The binder covered a stretch of β-strands and neighboring loops on a DUF3168 domain-containing protein from Nitratireductor, a surface where exposed hydrophobic side chains lie among charged and polar ones. It was a 70-residue minibinder that met this surface with two helices.

Target sequence: MASPLLELQGAVFSALSQDAQLTGLIGPGKLHDLTPAELAFPYITFGRVTRHDWGTASEEGAEILFSLHVWSRKRGKAEALEVMERVTAILHDRPLALAEHHLINLRVEQEALSFNADLDAFHGSLRLRAVVEIAAG

Starting binder sequence: MSREERRRAAMEEIREQFERSVAIVLSRGAEKLRRPDGPESPADILARTRRMLEVLLEQFVEAMARALRQ

The two are predicted to dock like this:
């Protein structure tokens, strides 16, 4: 049985990678788990993932918190904000299909945008929370 | 849109998401109960349904508290 974290991350990756409007904003192949050494801006990285079980010994469900990070250099804050708004439109309150588990809800809880002087780039941060029912087997 | 209007819209969205999530949980529970040869006993289905509703309620209360604080 696949991890609910792995299924959720895969579903998020699929939803973002298949969206034509997002691909138009950032280009193809711009979603990564790690900051790529040579990938051109803009791009999106998956951030920290935390799982909280529902408090029984059986794994019946979980809350999963994770972040997505938008990195961008063009048009000041505008490029980053457009990407963040499109990512939110794809994910917030949308019924993503998981393979064996079931997504009950997904919401964008917090958005932040700042300039990272070390990378000379704008950094958009989206924090998301999902409630997932774990399949009985 | 004013600060008060944005807060009210956020609270309405939170309420709507909660209602949809509850509907999903109840529908899934009911479907499982209609299948007498499924892998879960009725008691386990009801216990799981209760636990999911409790998580959703906690999520709702926390989200509303955040909306009231801005």

At the start, the binder's helix 1 ran past target H92, D93 and the strand from H102 to R107, while helix 2 lay over target W54, E60, V131 and E133. All structures and effects described here were computed rather than measured, and real binding may differ.

## Design 1: E13→D

Binder E13, on helix 1, lay against target H92 and hydrogen-bonded to it. With aspartate there, computed binding went up, and the edit was kept. D13 retained the hydrogen bond and added a salt bridge and a backbone hydrogen bond to target R107. The shorter side chain probably placed its charge better for the arginine, outweighing any repulsion from nearby target D93.

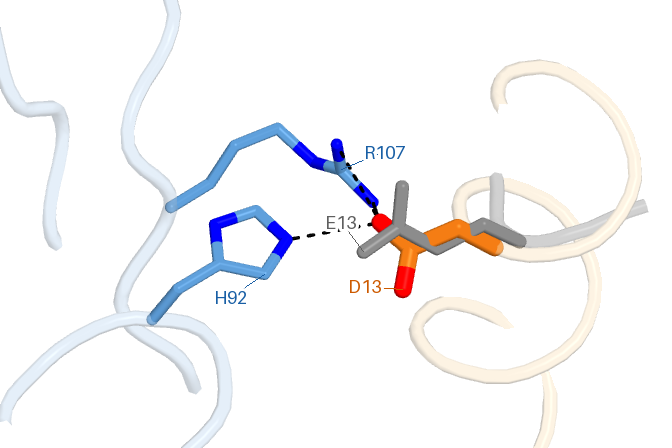
E13→D with target H92 and R107; the old side chain is gray, the new one orange and target residues blue. The close-ups each come from a single predicted structure, whose polar contacts are dashed; only those that persist from model to model count as bonds in the text.

## Design 2: E16→R

This edit reversed the charge of binder E16, a helix 1 residue with no lasting target contact. Predicted binding was reduced relative to design 1, so E16 stayed. The arginine did not engage the target either, and the contacts do not explain the loss.

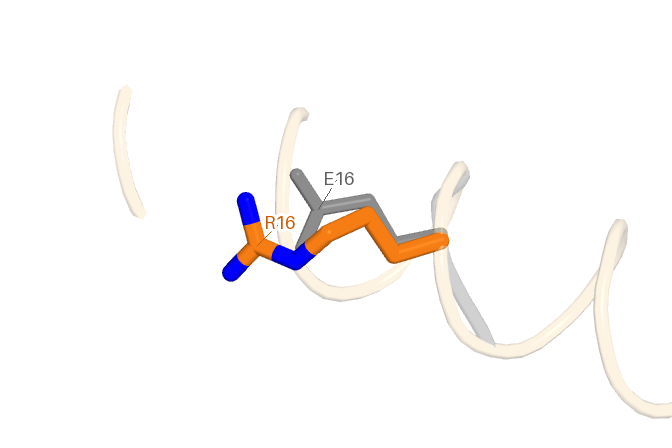
E16→R, with no target residue near enough to draw.

## Design 3: E58→R/A63→N

Neither E58 nor A63, on binder helix 2, made steady contact with the target. The pair of edits was computed to be favorable, and both were carried forward. R58 formed a salt bridge with target E63, and binder N63 grazed target R107 and E109. Replacing an acid with a base near a target glutamate plausibly helped, though this design alone could not separate the edits.

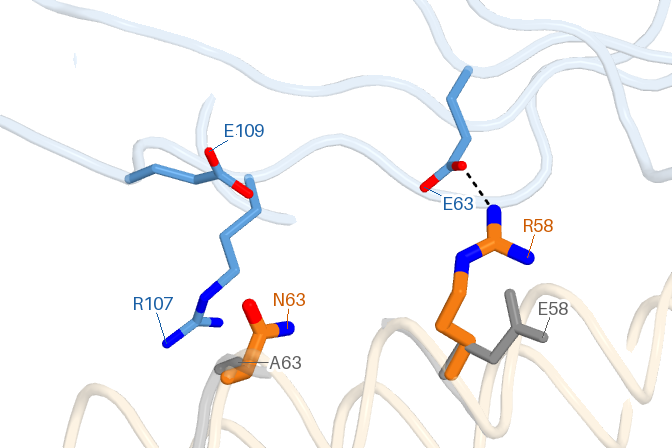
E58→R/A63→N with target E63, R107 and E109.

## Design 4: Q17→H

Binder Q17, on helix 1, nestled against target D93, N105 and R107, with hydrogen bonds to D93 and the L106 backbone. Computed binding went down with histidine, and design 3 remained the best design so far. H17 still bonded to D93 but exchanged the L106 bond for one to N105. A rigid ring may suit this polar site less well than an amide.

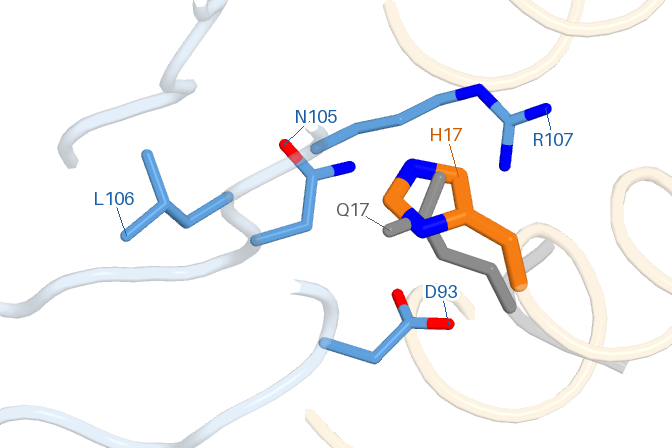
Q17→H with target D93, N105, L106 and R107.

## Design 5: R58→Q

Glutamine replaced binder R58, the partner of target E63. The edit was predicted to be deleterious and was dropped. Q58 rested on target W54 with no salt bridge, and binder R48, M52 and V55 lost contacts too. This supported the idea that a positive charge at position 58 had contributed to design 3.

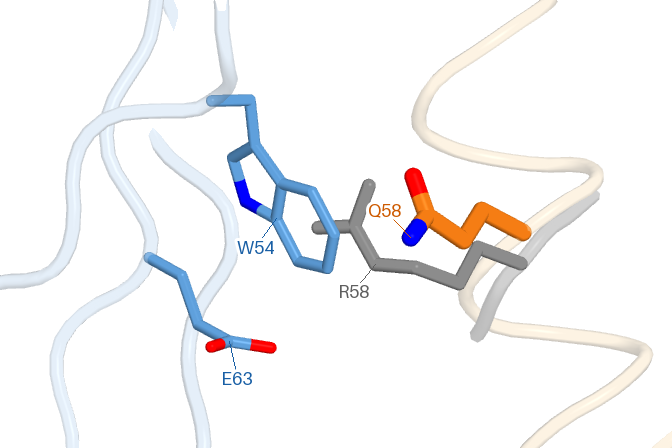
R58→Q with target W54 and E63.

## Design 6: V61→R

Binder V61, on helix 2, had no regular partner on the target. Predicted binding was essentially unchanged by arginine, and the edit was not kept. R61 found no partner either, which probably explains the tolerance.

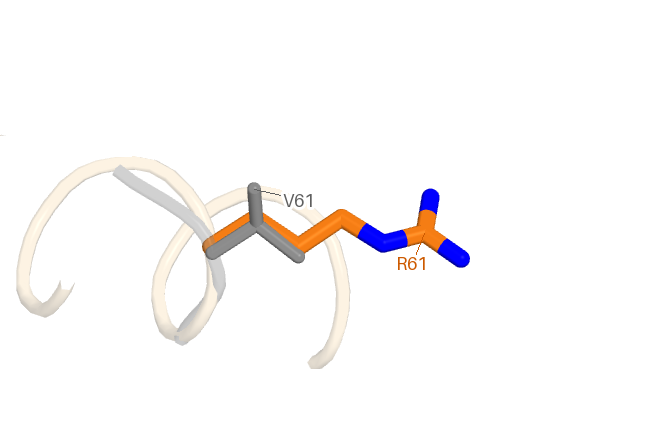
V61→R, with no target residue close enough to show.

## Design 7: P39→Y/E62→D

P39, in the binder's loop, brushed target A136, and E62 on helix 2 lightly touched target R129. Computed binding went down sharply, and both edits were discarded. Neither new residue held a target contact. Such marginal losses hardly account for the drop; removing the proline may have loosened the loop between the helices, but neither edit was tested alone.

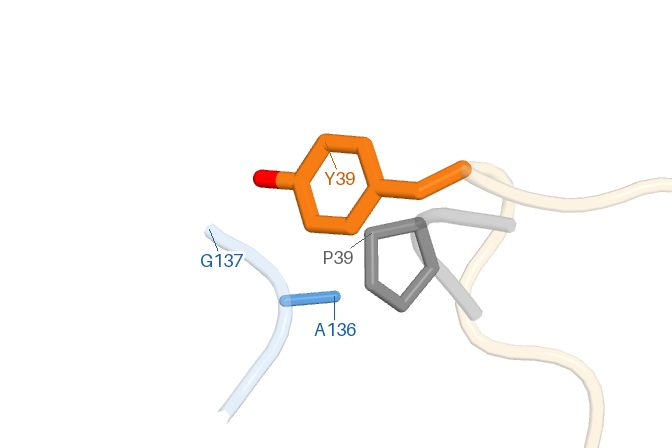
P39→Y with target A136 and G137.

## Design 8: D13→W/R48→N

Binder D13 bonded to target H92 and R107. R48, on binder helix 2, formed a salt bridge with target E133 and hydrogen bonds to the backbone of E60 and I134. The combination was computed to be highly unfavorable and was rejected. The binder could no longer be placed reliably, perhaps because both helices had lost a charged anchor.

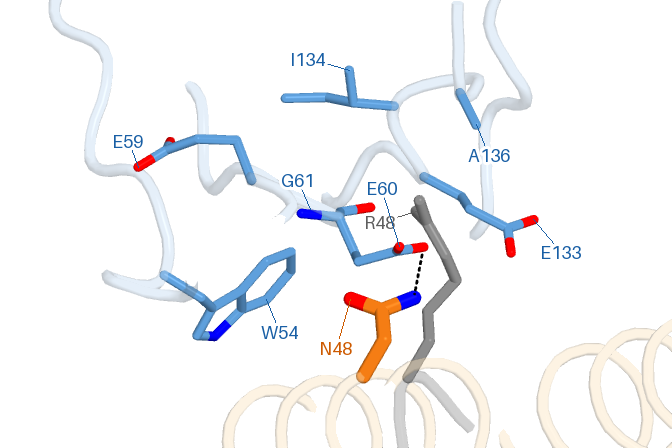
R48→N with target W54, E59, E60, G61, E133, I134 and A136.

## Design 9: L56→F

Binder L56, on helix 2, made a hydrophobic contact with target I104. Phenylalanine greatly reduced predicted binding, so leucine stayed. No dependable arrangement of the complex emerged. Since both residues are hydrophobic, shape was the likely problem: a broad, rigid ring may not fit where the helix lies against the strand.

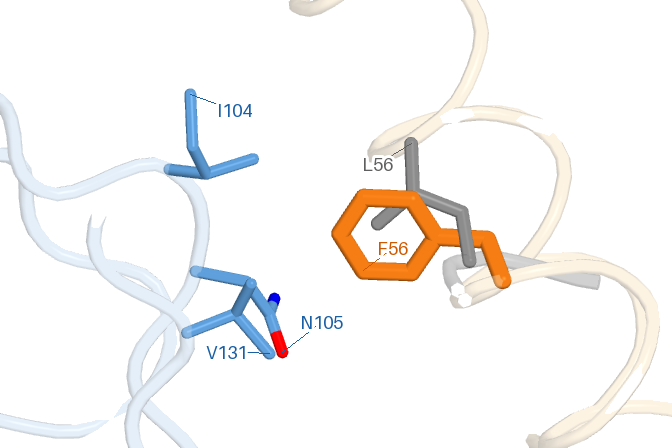
L56→F with target I104, N105 and V131.

## Design 10: D13→R/M52→Y

Binder D13 paired with target R107 and bonded to H92, while M52 on helix 2 lay against target W54 and E133. Together the edits were predicted to be strongly deleterious, and neither was kept. The binder's position became uncertain. Arginine could be repelled by R107, and tyrosine could crowd the methionine's site, but their shares are unknown.

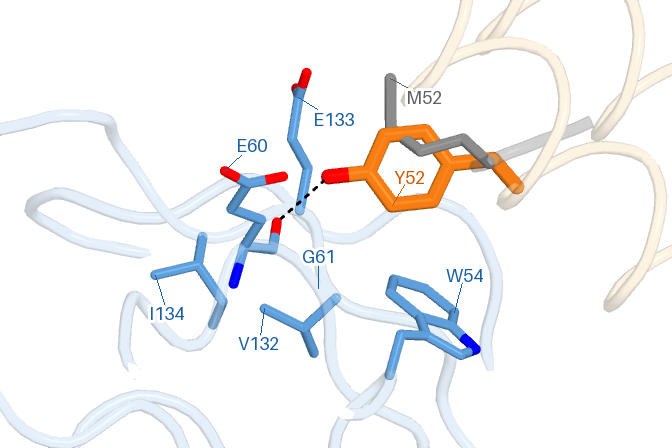
M52→Y with target W54, E60, G61, V132, E133 and I134.

## Design 11: E40→T

E40, in the binder's loop, leaned on target A136. Threonine was predicted to be neutral, leaving design 3 the best design so far. T40 only skimmed A136, suggesting that this contact mattered little. Binder R48 also lost its bonds to target E133 and the E60 backbone without evident cost.

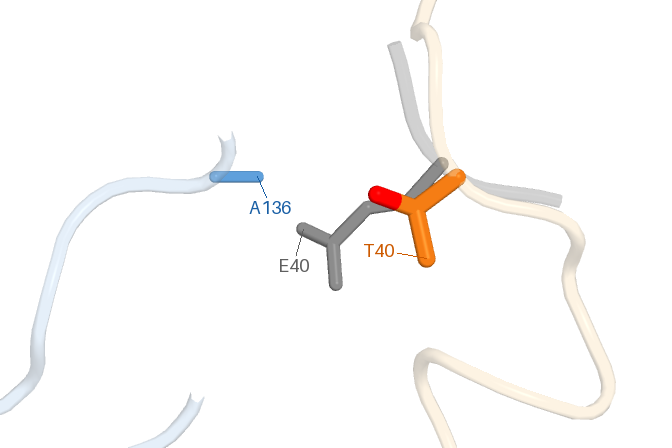
E40→T with target A136.

## Design 12: D13→W/M52→L

These edits again replaced binder D13, bonded to target H92 and R107, and binder M52, next to target W54 and E133. Computed binding went down steeply, and both were dropped. W13 lay across target H92, D93 and R107 without the aspartate's polar bonds, and binder Q17 lost its hydrogen bonds to target D93 and L106. L52 touched target E60 and E133 but not W54. The new packing probably could not replace the polar network, although the leucine may also have contributed.

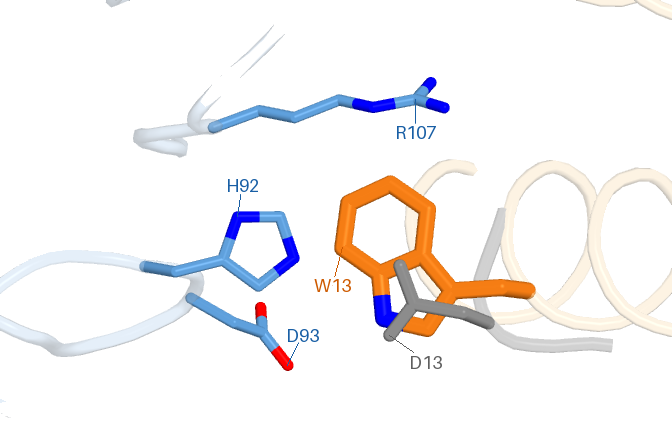
D13→W with target H92, D93 and R107.

## Design 13: Q17→N

This edit shortened binder Q17, which reached target D93, N105, L106 and R107. Predicted binding was about the same, and glutamine was retained. N17 kept the D93 hydrogen bond and the R107 contact but gave up N105 and L106. The L106 backbone bond thus seemed dispensable, making histidine's ring the likelier trouble in design 4.

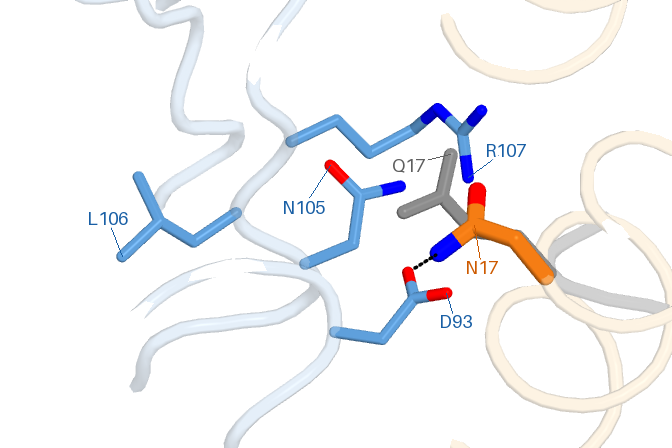
Q17→N with target D93, N105, L106 and R107.

## Design 14: K32→P/R58→Y

Binder K32, on helix 1, and R58 formed salt bridges with target E133 and E63, respectively. Replacing them was computed to be very unfavorable, and neither edit was adopted. The binder took up a different position, with P32 just reaching target G55, T56 and A57, and Y58 against target D93. The lost charge pairs, and possibly a helix distorted by proline, could explain the shift.

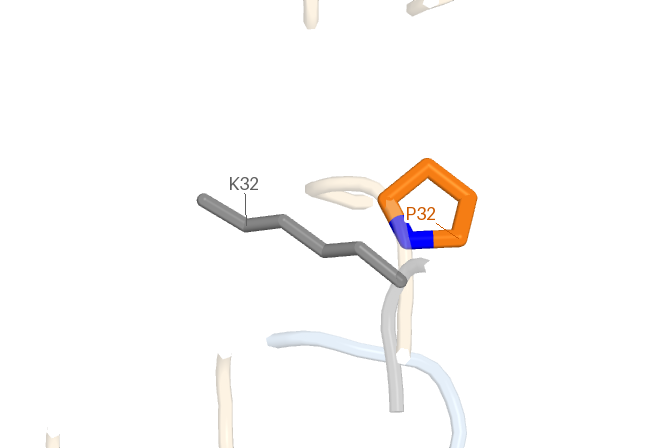
K32→P, with the old binder laid onto the new pose and no target residue near enough to draw.

## Design 15: I14→V/V61→R

Binder I14, on helix 1, made glancing contact with target R107, and binder V61 had no steady contact. Predicted binding was improved over design 3, and both edits were carried forward. V14 still only grazed R107 and R61 remained unpaired, though binder R66 no longer sat near the like charge of target R129. Because V61→R alone had been neutral, the gain probably required I14→V, alone or in combination, but the edited residues' contacts do not explain it.

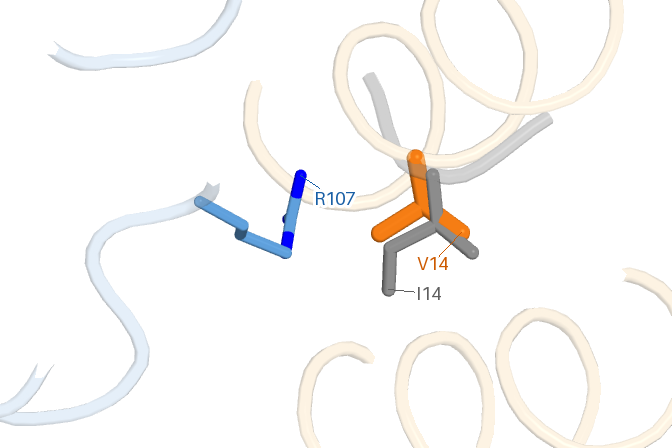
I14→V with target R107.

## Design 16: Q17→H/Q59→L

Binder Q17 now hydrogen-bonded to target D93, R107 and the L106 backbone. Q59, on binder helix 2, bonded to target N105 and lay against R129. Computed binding went down relative to design 15, so both glutamines stayed. H17 hydrogen-bonded only to D93, and L59 touched target E63 and R129 but could not bond to N105. Histidine had already been unfavorable alone, so the leucine's effect remained unclear.

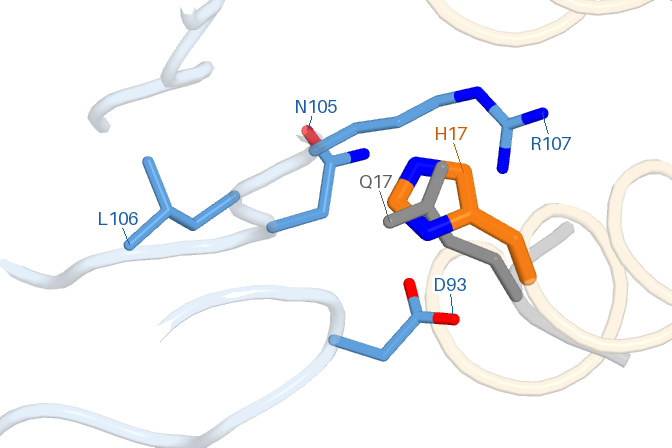
Q17→H with target D93, N105, L106 and R107.

## Design 17: Q17→R/S21→V

Binder Q17 sat among target D93, N105, L106 and R107, and S21, a helical turn away, hydrogen-bonded to N105. Predicted binding was severely reduced, and the edits were discarded. The binder had no clear placement. Arginine may have been too long and too positive beside R107, while valine lacks serine's hydroxyl; either or both could be responsible.

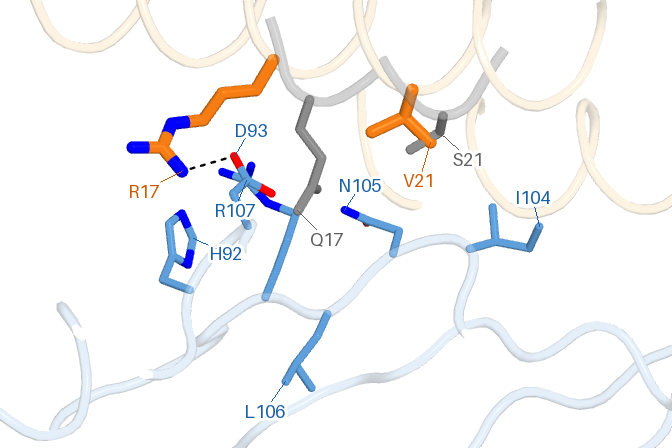
Q17→R/S21→V with target H92, D93, I104, N105, L106 and R107.

## What the predictions favored

Design 15 was the best overall. It carried E13→D/I14→V/E58→R/V61→R/A63→N, its interface was modelled with confidence, and its predicted binding was greatly improved over the start.

Final binder sequence: MSREERRRAAMEDVREQFERSVAIVLSRGAEKLRRPDGPESPADILARTRRMLEVLLRQFRENMARALRQ

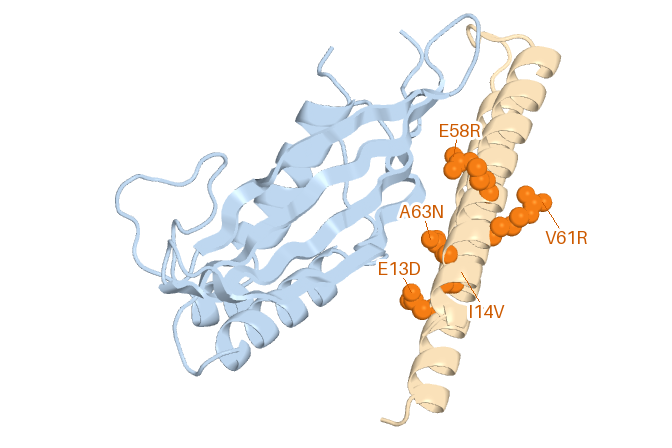
The final complex, with the target pale blue, the binder pale orange and side chains that differ from the start as orange spheres.

The predictions favored a hydrophobic center of modest-sized side chains, with binder V25 and L56 on target I104, and binder M52 and V55 on target W54. Beside it, helix 1 did best with a short acid at 13 for target H92 and R107, and an amide at 17 for target D93 and R107. Binder R20 also paired with D93, and binder S21 and Q59 hydrogen-bonded to target N105. The target's glutamates were met by basic residues: binder R58 at E63, R51 at E60, and R28, K32 and R48 at E133, though of these only R58 was tested alone.

The predictions disfavored phenylalanine at binder position 56, histidine at 17, arginine at 16 and loss of the positive charge at 58. On the weaker evidence of paired edits, they also argued against bulky residues at 13, proline in helix 1, replacing the loop proline, and giving up the polar side chains that met target N105 and E133.